# Mutating a minibinder against a Paracoccaceae host attachment protein

Target, a host attachment protein from Paracoccaceae: MVREGMKTRRNMILVAAERDLRLLVADGSDEPIKELRHVRAADLDRAASDGLRLGRFPKLIADFVESEWRKGGYDRLTLVAGAQMLRDMRQELPDRLRDRIAAVLDREMIDRPLRDIAGQLRAVHAI

Starting binder: PTYEEKRQAVYQALLEQKGGDERLAEALVMLIEIEVDKMESADEVRRFLRERGFTEAVIEAVLELWQ

Modelled complex:
Amino acid sequence: MVREGMKTRRNMILVAAERDLRLLVADGSDEPIKELRHVRAADLDRAASDGLRLGRFPKLIADFVESEWRKGGYDRLTLVAGAQMLRDMRQELPDRLRDRIAAVLDREMIDRPLRDIAGQLRAVHAI
Amino acid sequence: PTYEEKRQAVYQALLEQKGGDERLAEALVMLIEIEVDKMESADEVRRFLRERGFTEAVIEAVLELWQ
């Protein structure tokens, strides 16, 4: 019922690198994609100094995706990362989220502006 | 309150504890969310946060988000 007002078909787009991640969303608005969260290596290092242990990064990413997915409104997952990170993330994701992967872009794009990421995703028909 | 409103309250409590450091507060919200999602009781959440030196304001905001 809550989602009936919008009929949201949000694409969760995760851009990851060795210790950085960006959460993007495509939701059919005028902007092709929006950035909701960006967590950087330096910020994670400082948070770890406060006693919060970082697990292996692919597992942390999988847990993050599961937590964000639970917030609702997403019907598919797109992954953007280098080949090794893609393999590691896919191994850590639970089956129900792995089944929601609609697109994969094997490219290091963590430092690219949203416009460039959107262009690449459009080129492979992920958005 | 929505989940995002509760999350914002956690962020604000962390921001106050961490002297206005926005990037650190956001990273901490993310990590706390991930860890407390694995927990099964309020006592477990409370203990986890107290052991790590978070303020009672943070703990209370996280419990509102968690339940």

All structures and binding outcomes here are computational predictions, and none has been measured.

## Mutant 1

Introduced into the starting binder, R to G at position 23 and M to L at position 39 produce a predicted gain in binding. Binder R23, in helix 2, lies against target D43 but also beside the similarly charged R40. Glycine only grazes D43 and may relieve that repulsion. Loop position 39 has no lasting target contact with either residue, though the two effects cannot be separated. This mutant becomes the template, the best design so far, on which the next is built.

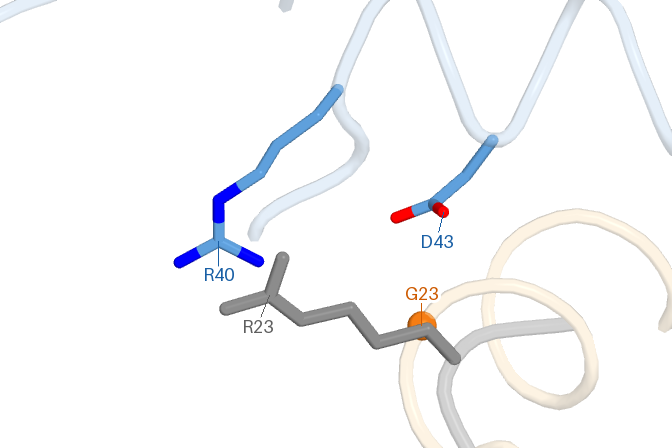
R to G at position 23 near target R40 and D43, with the old side chain gray, the new one orange and target residues blue. Throughout, dashed lines are the polar contacts of just the one model drawn; the text goes by what most predictions agree on, which may be fewer bonds.

## Mutant 2

Under L to Y at position 65, predicted binding is better. The leucine, in binder helix 4, has no steady partner, whereas tyrosine rests against target K71 and hydrogen-bonds to it. A polar residue probably suits this charged neighborhood. Binder Y3 and R7 also gain polar contacts with target E68, while binder E33 trades its salt bridge to target K71 for a hydrogen bond to S67. Y65 joins the template.

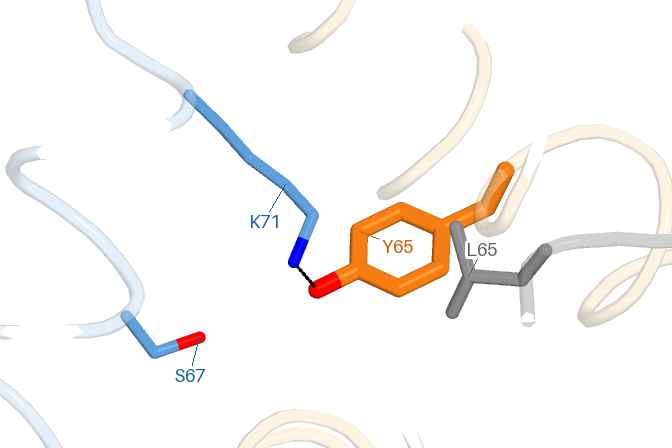
L to Y at position 65, with target S67 and K71.

## Mutant 3

For D to R at position 21, G to R at position 23 and Y to Q at position 65, the predicted outcome is a large loss of affinity. No reliable bound structure emerges. In the template, binder D21 forms a salt bridge from its loop to target R46, so arginine would plausibly turn attraction into repulsion. The other mutations restore a positive charge near target R40 and remove the ring beside K71. Any of them could contribute, and none is kept.

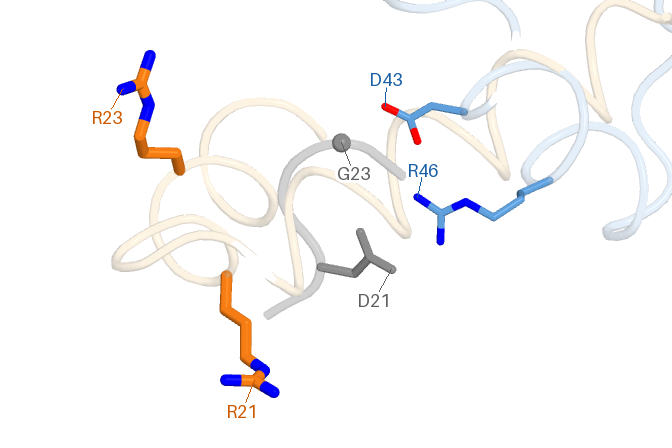
D to R at position 21 and G to R at position 23, laid onto the template's pose, with target D43 and R46.

## Mutant 4

Introducing E to Q at position 33 produces a predicted gain in binding. The glutamate, in binder helix 2, hydrogen-bonds to target S67 but sits close to the acidic E68. Glutamine keeps the S67 bond, adds one to E68 and touches F64. Its neutral amide can donate hydrogen bonds, which likely converts an unfavorable neighbor into a partner. Q33 is carried forward.

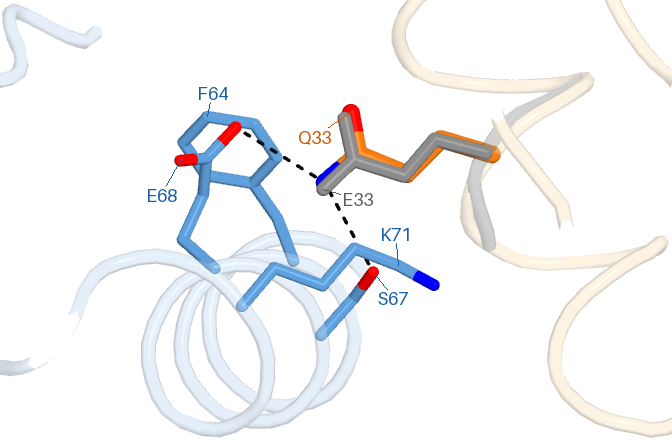
E to Q at position 33, with target F64, S67, E68 and K71.

## Mutant 5

With M to Y at position 30 and R to Y at position 52, predicted binding is worse. Binder M30, in helix 2, occupies a hydrophobic patch formed by target L21, V39, L60 and F64. Tyrosine swaps L60 for L44 and brings a hydroxyl into these nonpolar surroundings. In helix 3, binder position 52 gives up a hydrogen bond to the backbone of target G51 and instead leans on G51 and L52. Either change could be costly, and the template stands.

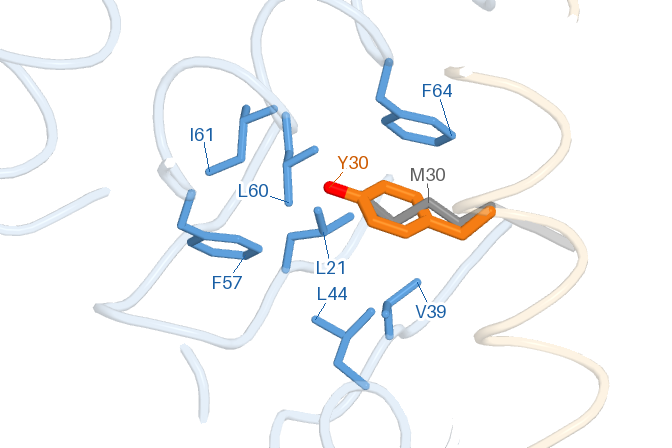
M to Y at position 30, with target residues including L21, V39, L44, L60 and F64.

## Mutant 6

For E to Q at position 4, A to G at position 27 and M to A at position 30, the prediction is a large loss of affinity. Binder position 4, in helix 1, loses its salt bridge to target R37. G27 only brushes target D43 and L44, where alanine fits snugly, and A30 retains just V39 from the hydrophobic patch. An underfilled interface is a likely cause, though no mutation is tested alone. All are discarded.

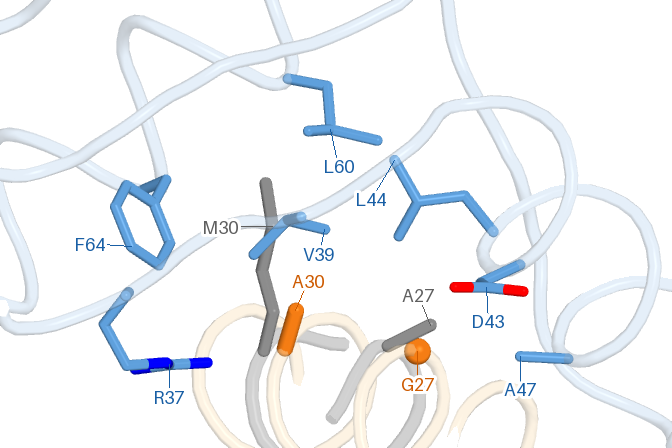
M to A at position 30 and A to G at position 27, with target residues including V39, D43, L44 and F64.

## Mutant 7

Together, V to A at position 29, M to F at position 30 and D to S at position 37 produce a predicted gain in binding. Binder F30 meets target L21, V39, L44 and F64, as tyrosine does in mutant 5, but carries no hydroxyl. A29 grazes target R37, where valine has no steady contact. Binder S37 surrenders the aspartate's salt bridges to target R70 and K71, and binder E4 switches from target R37 to R10. The ring plausibly fills the patch well, but the gain belongs to all three jointly, and all enter the template.

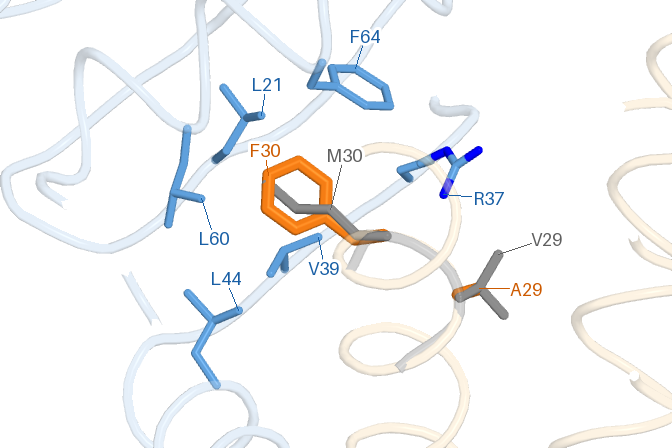
M to F at position 30 and V to A at position 29, with target residues including L21, R37, V39, L44 and F64.

## Mutant 8

Under E to F at position 4, predicted binding is essentially unaffected. Binder E4 pairs with target R10 but lies near the acidic E68. Phenylalanine instead spreads over target R10, L36, G72 and Y74, and this contact may offset the lost salt bridge. The template keeps E4.

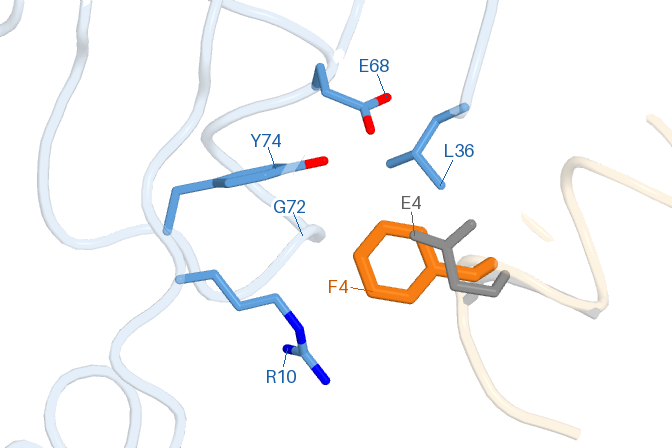
E to F at position 4, with target R10, L36, E68, G72 and Y74.

## Mutant 9

For R to L at position 7, the predicted outcome is a loss of affinity. Binder R7 reaches from helix 1 to hydrogen-bond with the backbone of target L36 and lies along R37. The shorter, nonpolar leucine only skims target R37 and E68. The arginine's contacts apparently outweigh any repulsion from R37, and R7 stays.

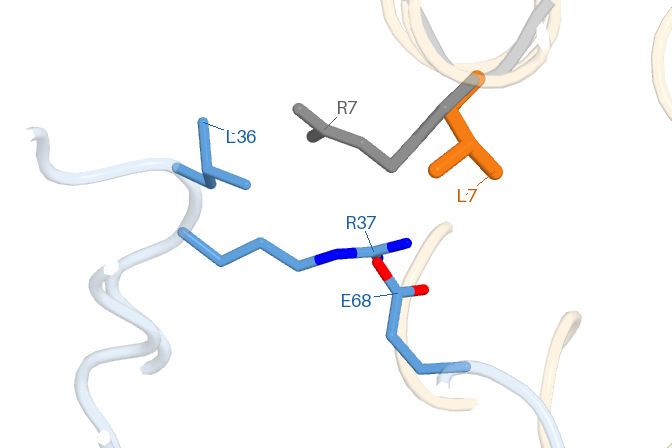
R to L at position 7, with target L36, R37 and E68.

## Mutant 10

Introduced into the template, Y to D at position 65 produces no net change in predicted binding. The backbone hydrogen bond to target K71 persists and a salt bridge replaces the ring's contact, while binder W66 loses its own bond to K71. The exchange seems roughly even, and Y65 remains.

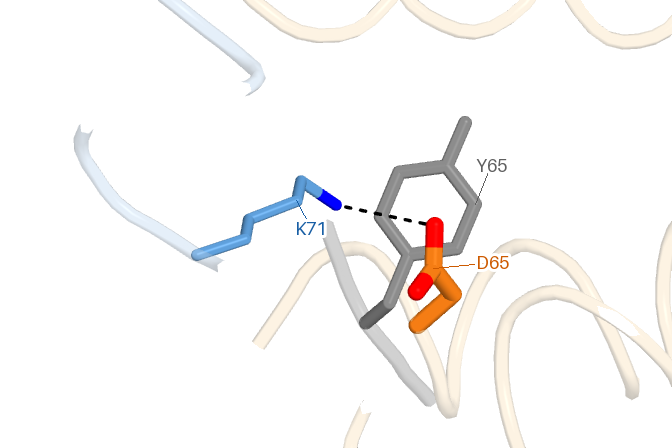
Y to D at position 65, with target K71.

## Mutant 11

Under I to L at position 34, predicted binding is much worse. Both residues, in binder helix 2, touch target L60, D63 and F64, so their direct partners do not explain the drop. Elsewhere, binder K38 loses its salt bridge to target D63, and binder Y65 and W66 lose contacts with K71. Leucine's different branching may shift how the binder sits. I34 is retained.

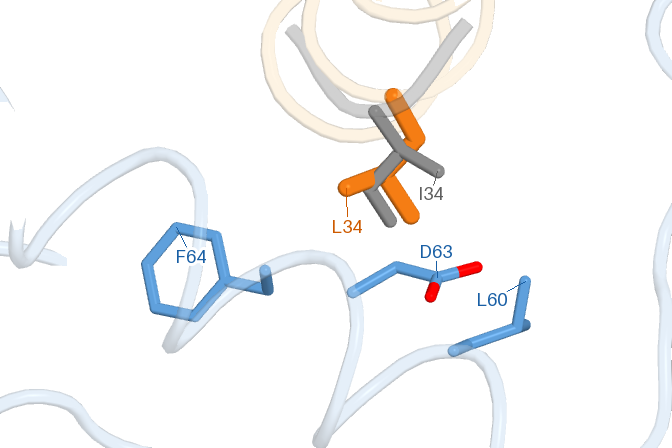
I to L at position 34, with target L60, D63 and F64.

## Mutant 12

For Y to T at position 65, the prediction is no appreciable change in affinity. Threonine lacks the ring's contact with target K71 but preserves the backbone hydrogen bond. Together with mutant 10, this suggests that the ring is dispensable and several polar side chains will serve. The template is unchanged.

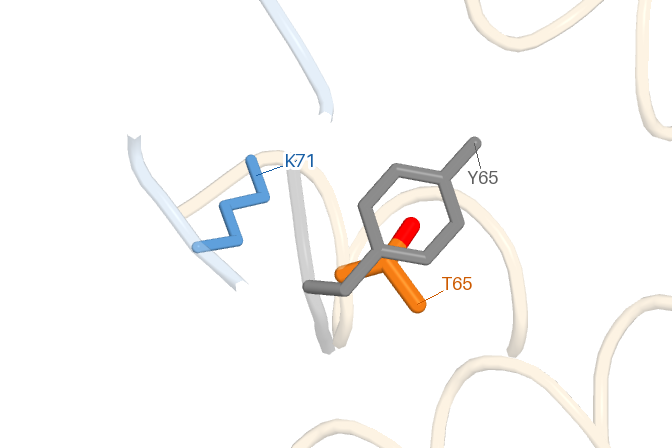
Y to T at position 65, with target K71.

## Mutant 13

Introducing F to R at position 30 produces a large predicted loss in binding. The complex can no longer be modelled with confidence. Arginine would place a charge among target L21, V39, L44 and F64, near the positive R37, probably at a heavy cost in lost hydration. F30 stays.

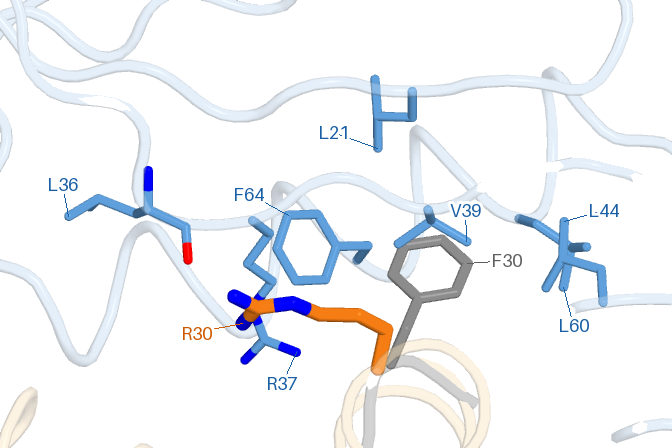
F to R at position 30, laid onto the template's pose, with target residues including L21, R37, V39, L44 and F64.

## Mutant 14

With F to E at position 30, predicted binding is much worse. Glutamate forms a salt bridge to target R37 and still touches F64, but abandons L21, V39 and L44 and approaches the acidic E68. The patch appears to disfavor charge of either sign, so the mutation is dropped.

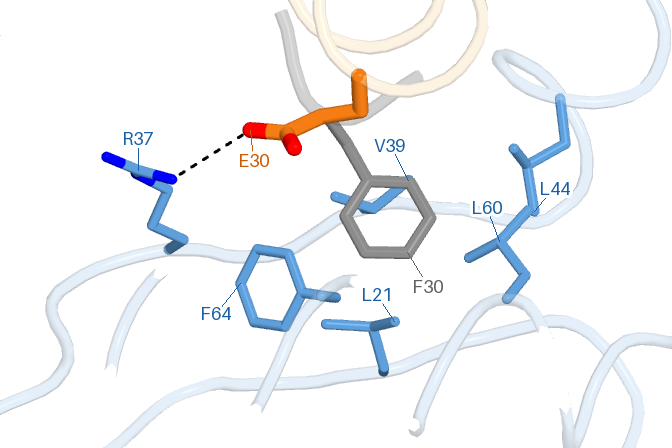
F to E at position 30, with target L21, R37, V39, L44, L60 and F64.

## Mutant 15

For A to E at position 27, the predicted outcome is a large loss of affinity. Binder A27 nestles against target D43 and L44. Glutamate adds contact with R40 and a hydrogen bond to the L44 backbone, but brings its charge next to D43. Binder F30 and L31 also lose target L44 and L54, respectively. Crowding and repulsion likely outweigh the new contacts, and A27 is kept.

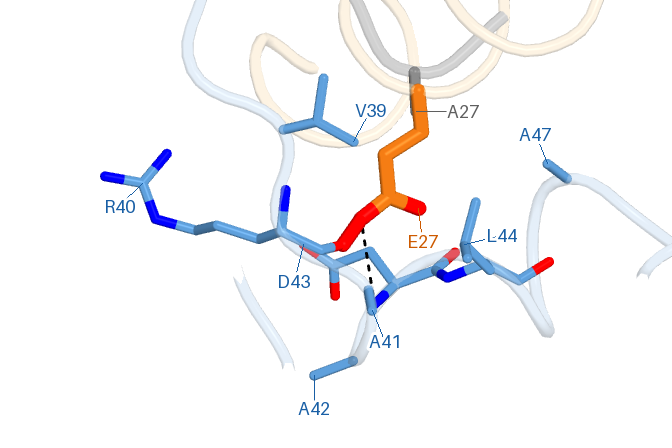
A to E at position 27, with target residues including R40, D43 and L44.

## Mutant 16

Together, D to E at position 21, L to K at position 31 and Q to E at position 33 produce a large predicted loss in binding. Binder E21 preserves the salt bridge to target R46. Binder L31, in helix 2, sits among target L44, A47, L52 and L54; lysine loses A47 and L54, touches L60 and hydrogen-bonds to the L52 and R53 backbone. Binder E33 pairs with target R37 but loses the bonds to S67 and E68. Charge in a nonpolar site and the reversal of mutant 4 are both plausible causes. None of the three is adopted.

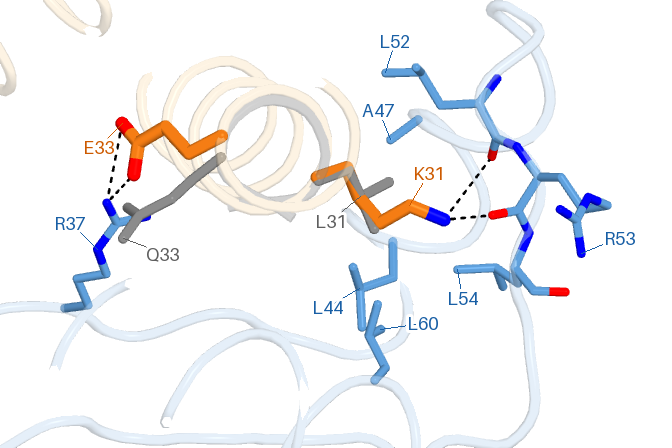
L to K at position 31 and Q to E at position 33, with target residues including R37, L44, L52, R53 and L54.

## Mutant 17

Under Q to M at position 67, predicted binding is about the same. The binder's terminal glutamine only brushes target K71, and methionine makes no lasting contact, so this side chain probably matters little. Q67 remains.

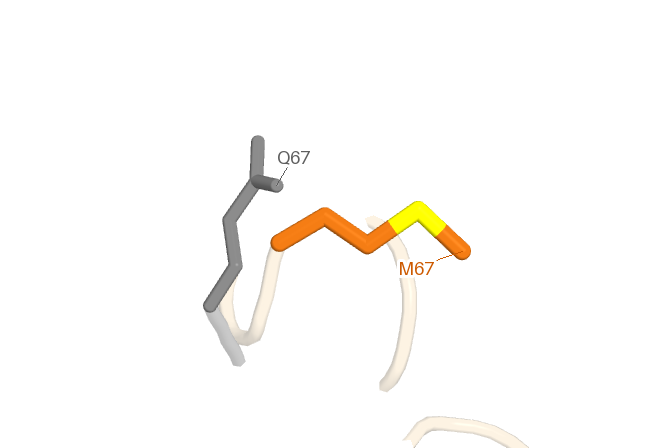
Q to M at position 67, with no target residue close enough to be drawn.

## The best design and what the target favors

Mutant 7 is the best design, with far better predicted binding than the start and a confidently modelled interface. It carries G23, A29, F30, Q33, S37, L39 and Y65.

Final binder: PTYEEKRQAVYQALLEQKGGDEGLAEALAFLIQIEVSKLESADEVRRFLRERGFTEAVIEAVLEYWQ

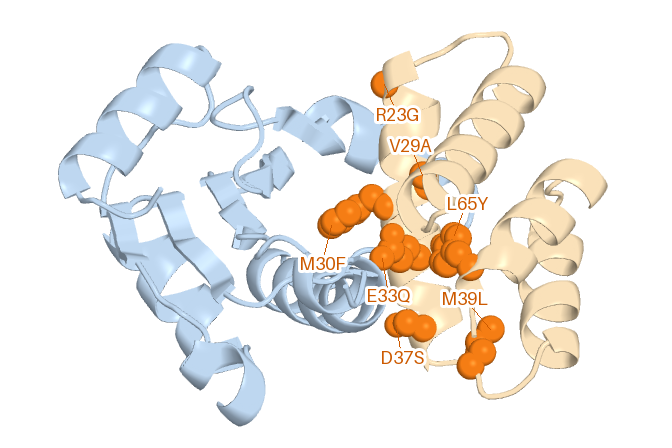
The final complex, with the target pale blue, the binder pale orange and side chains that differ from the start as orange spheres.

The predictions favor a nonpolar face on binder helix 2: a small alanine at 27 against target D43 and L44, phenylalanine at 30 over L21, V39, L44 and F64, leucine at 31 among L44, A47, L52 and L54, and isoleucine at 34 against L60, D63 and F64.

Around this face, they favor a neutral amide at binder position 33 for target S67 and E68, and arginine at 7 for the L36 backbone. Binder D21 and K38 supply salt bridges to target R46 and D63, though neither is tested alone. Binder position 65 accepts tyrosine, aspartate or threonine beside target K71, and positions 4 and 67 tolerate a nonpolar replacement.

The predictions argue against charge at binder position 30, glutamate at 27 or 33, and leucine at 7 or 34. On weaker evidence from combined mutations, it is also best to avoid shrinking positions 27 and 30 or placing positive charge at 21, 23 or 31.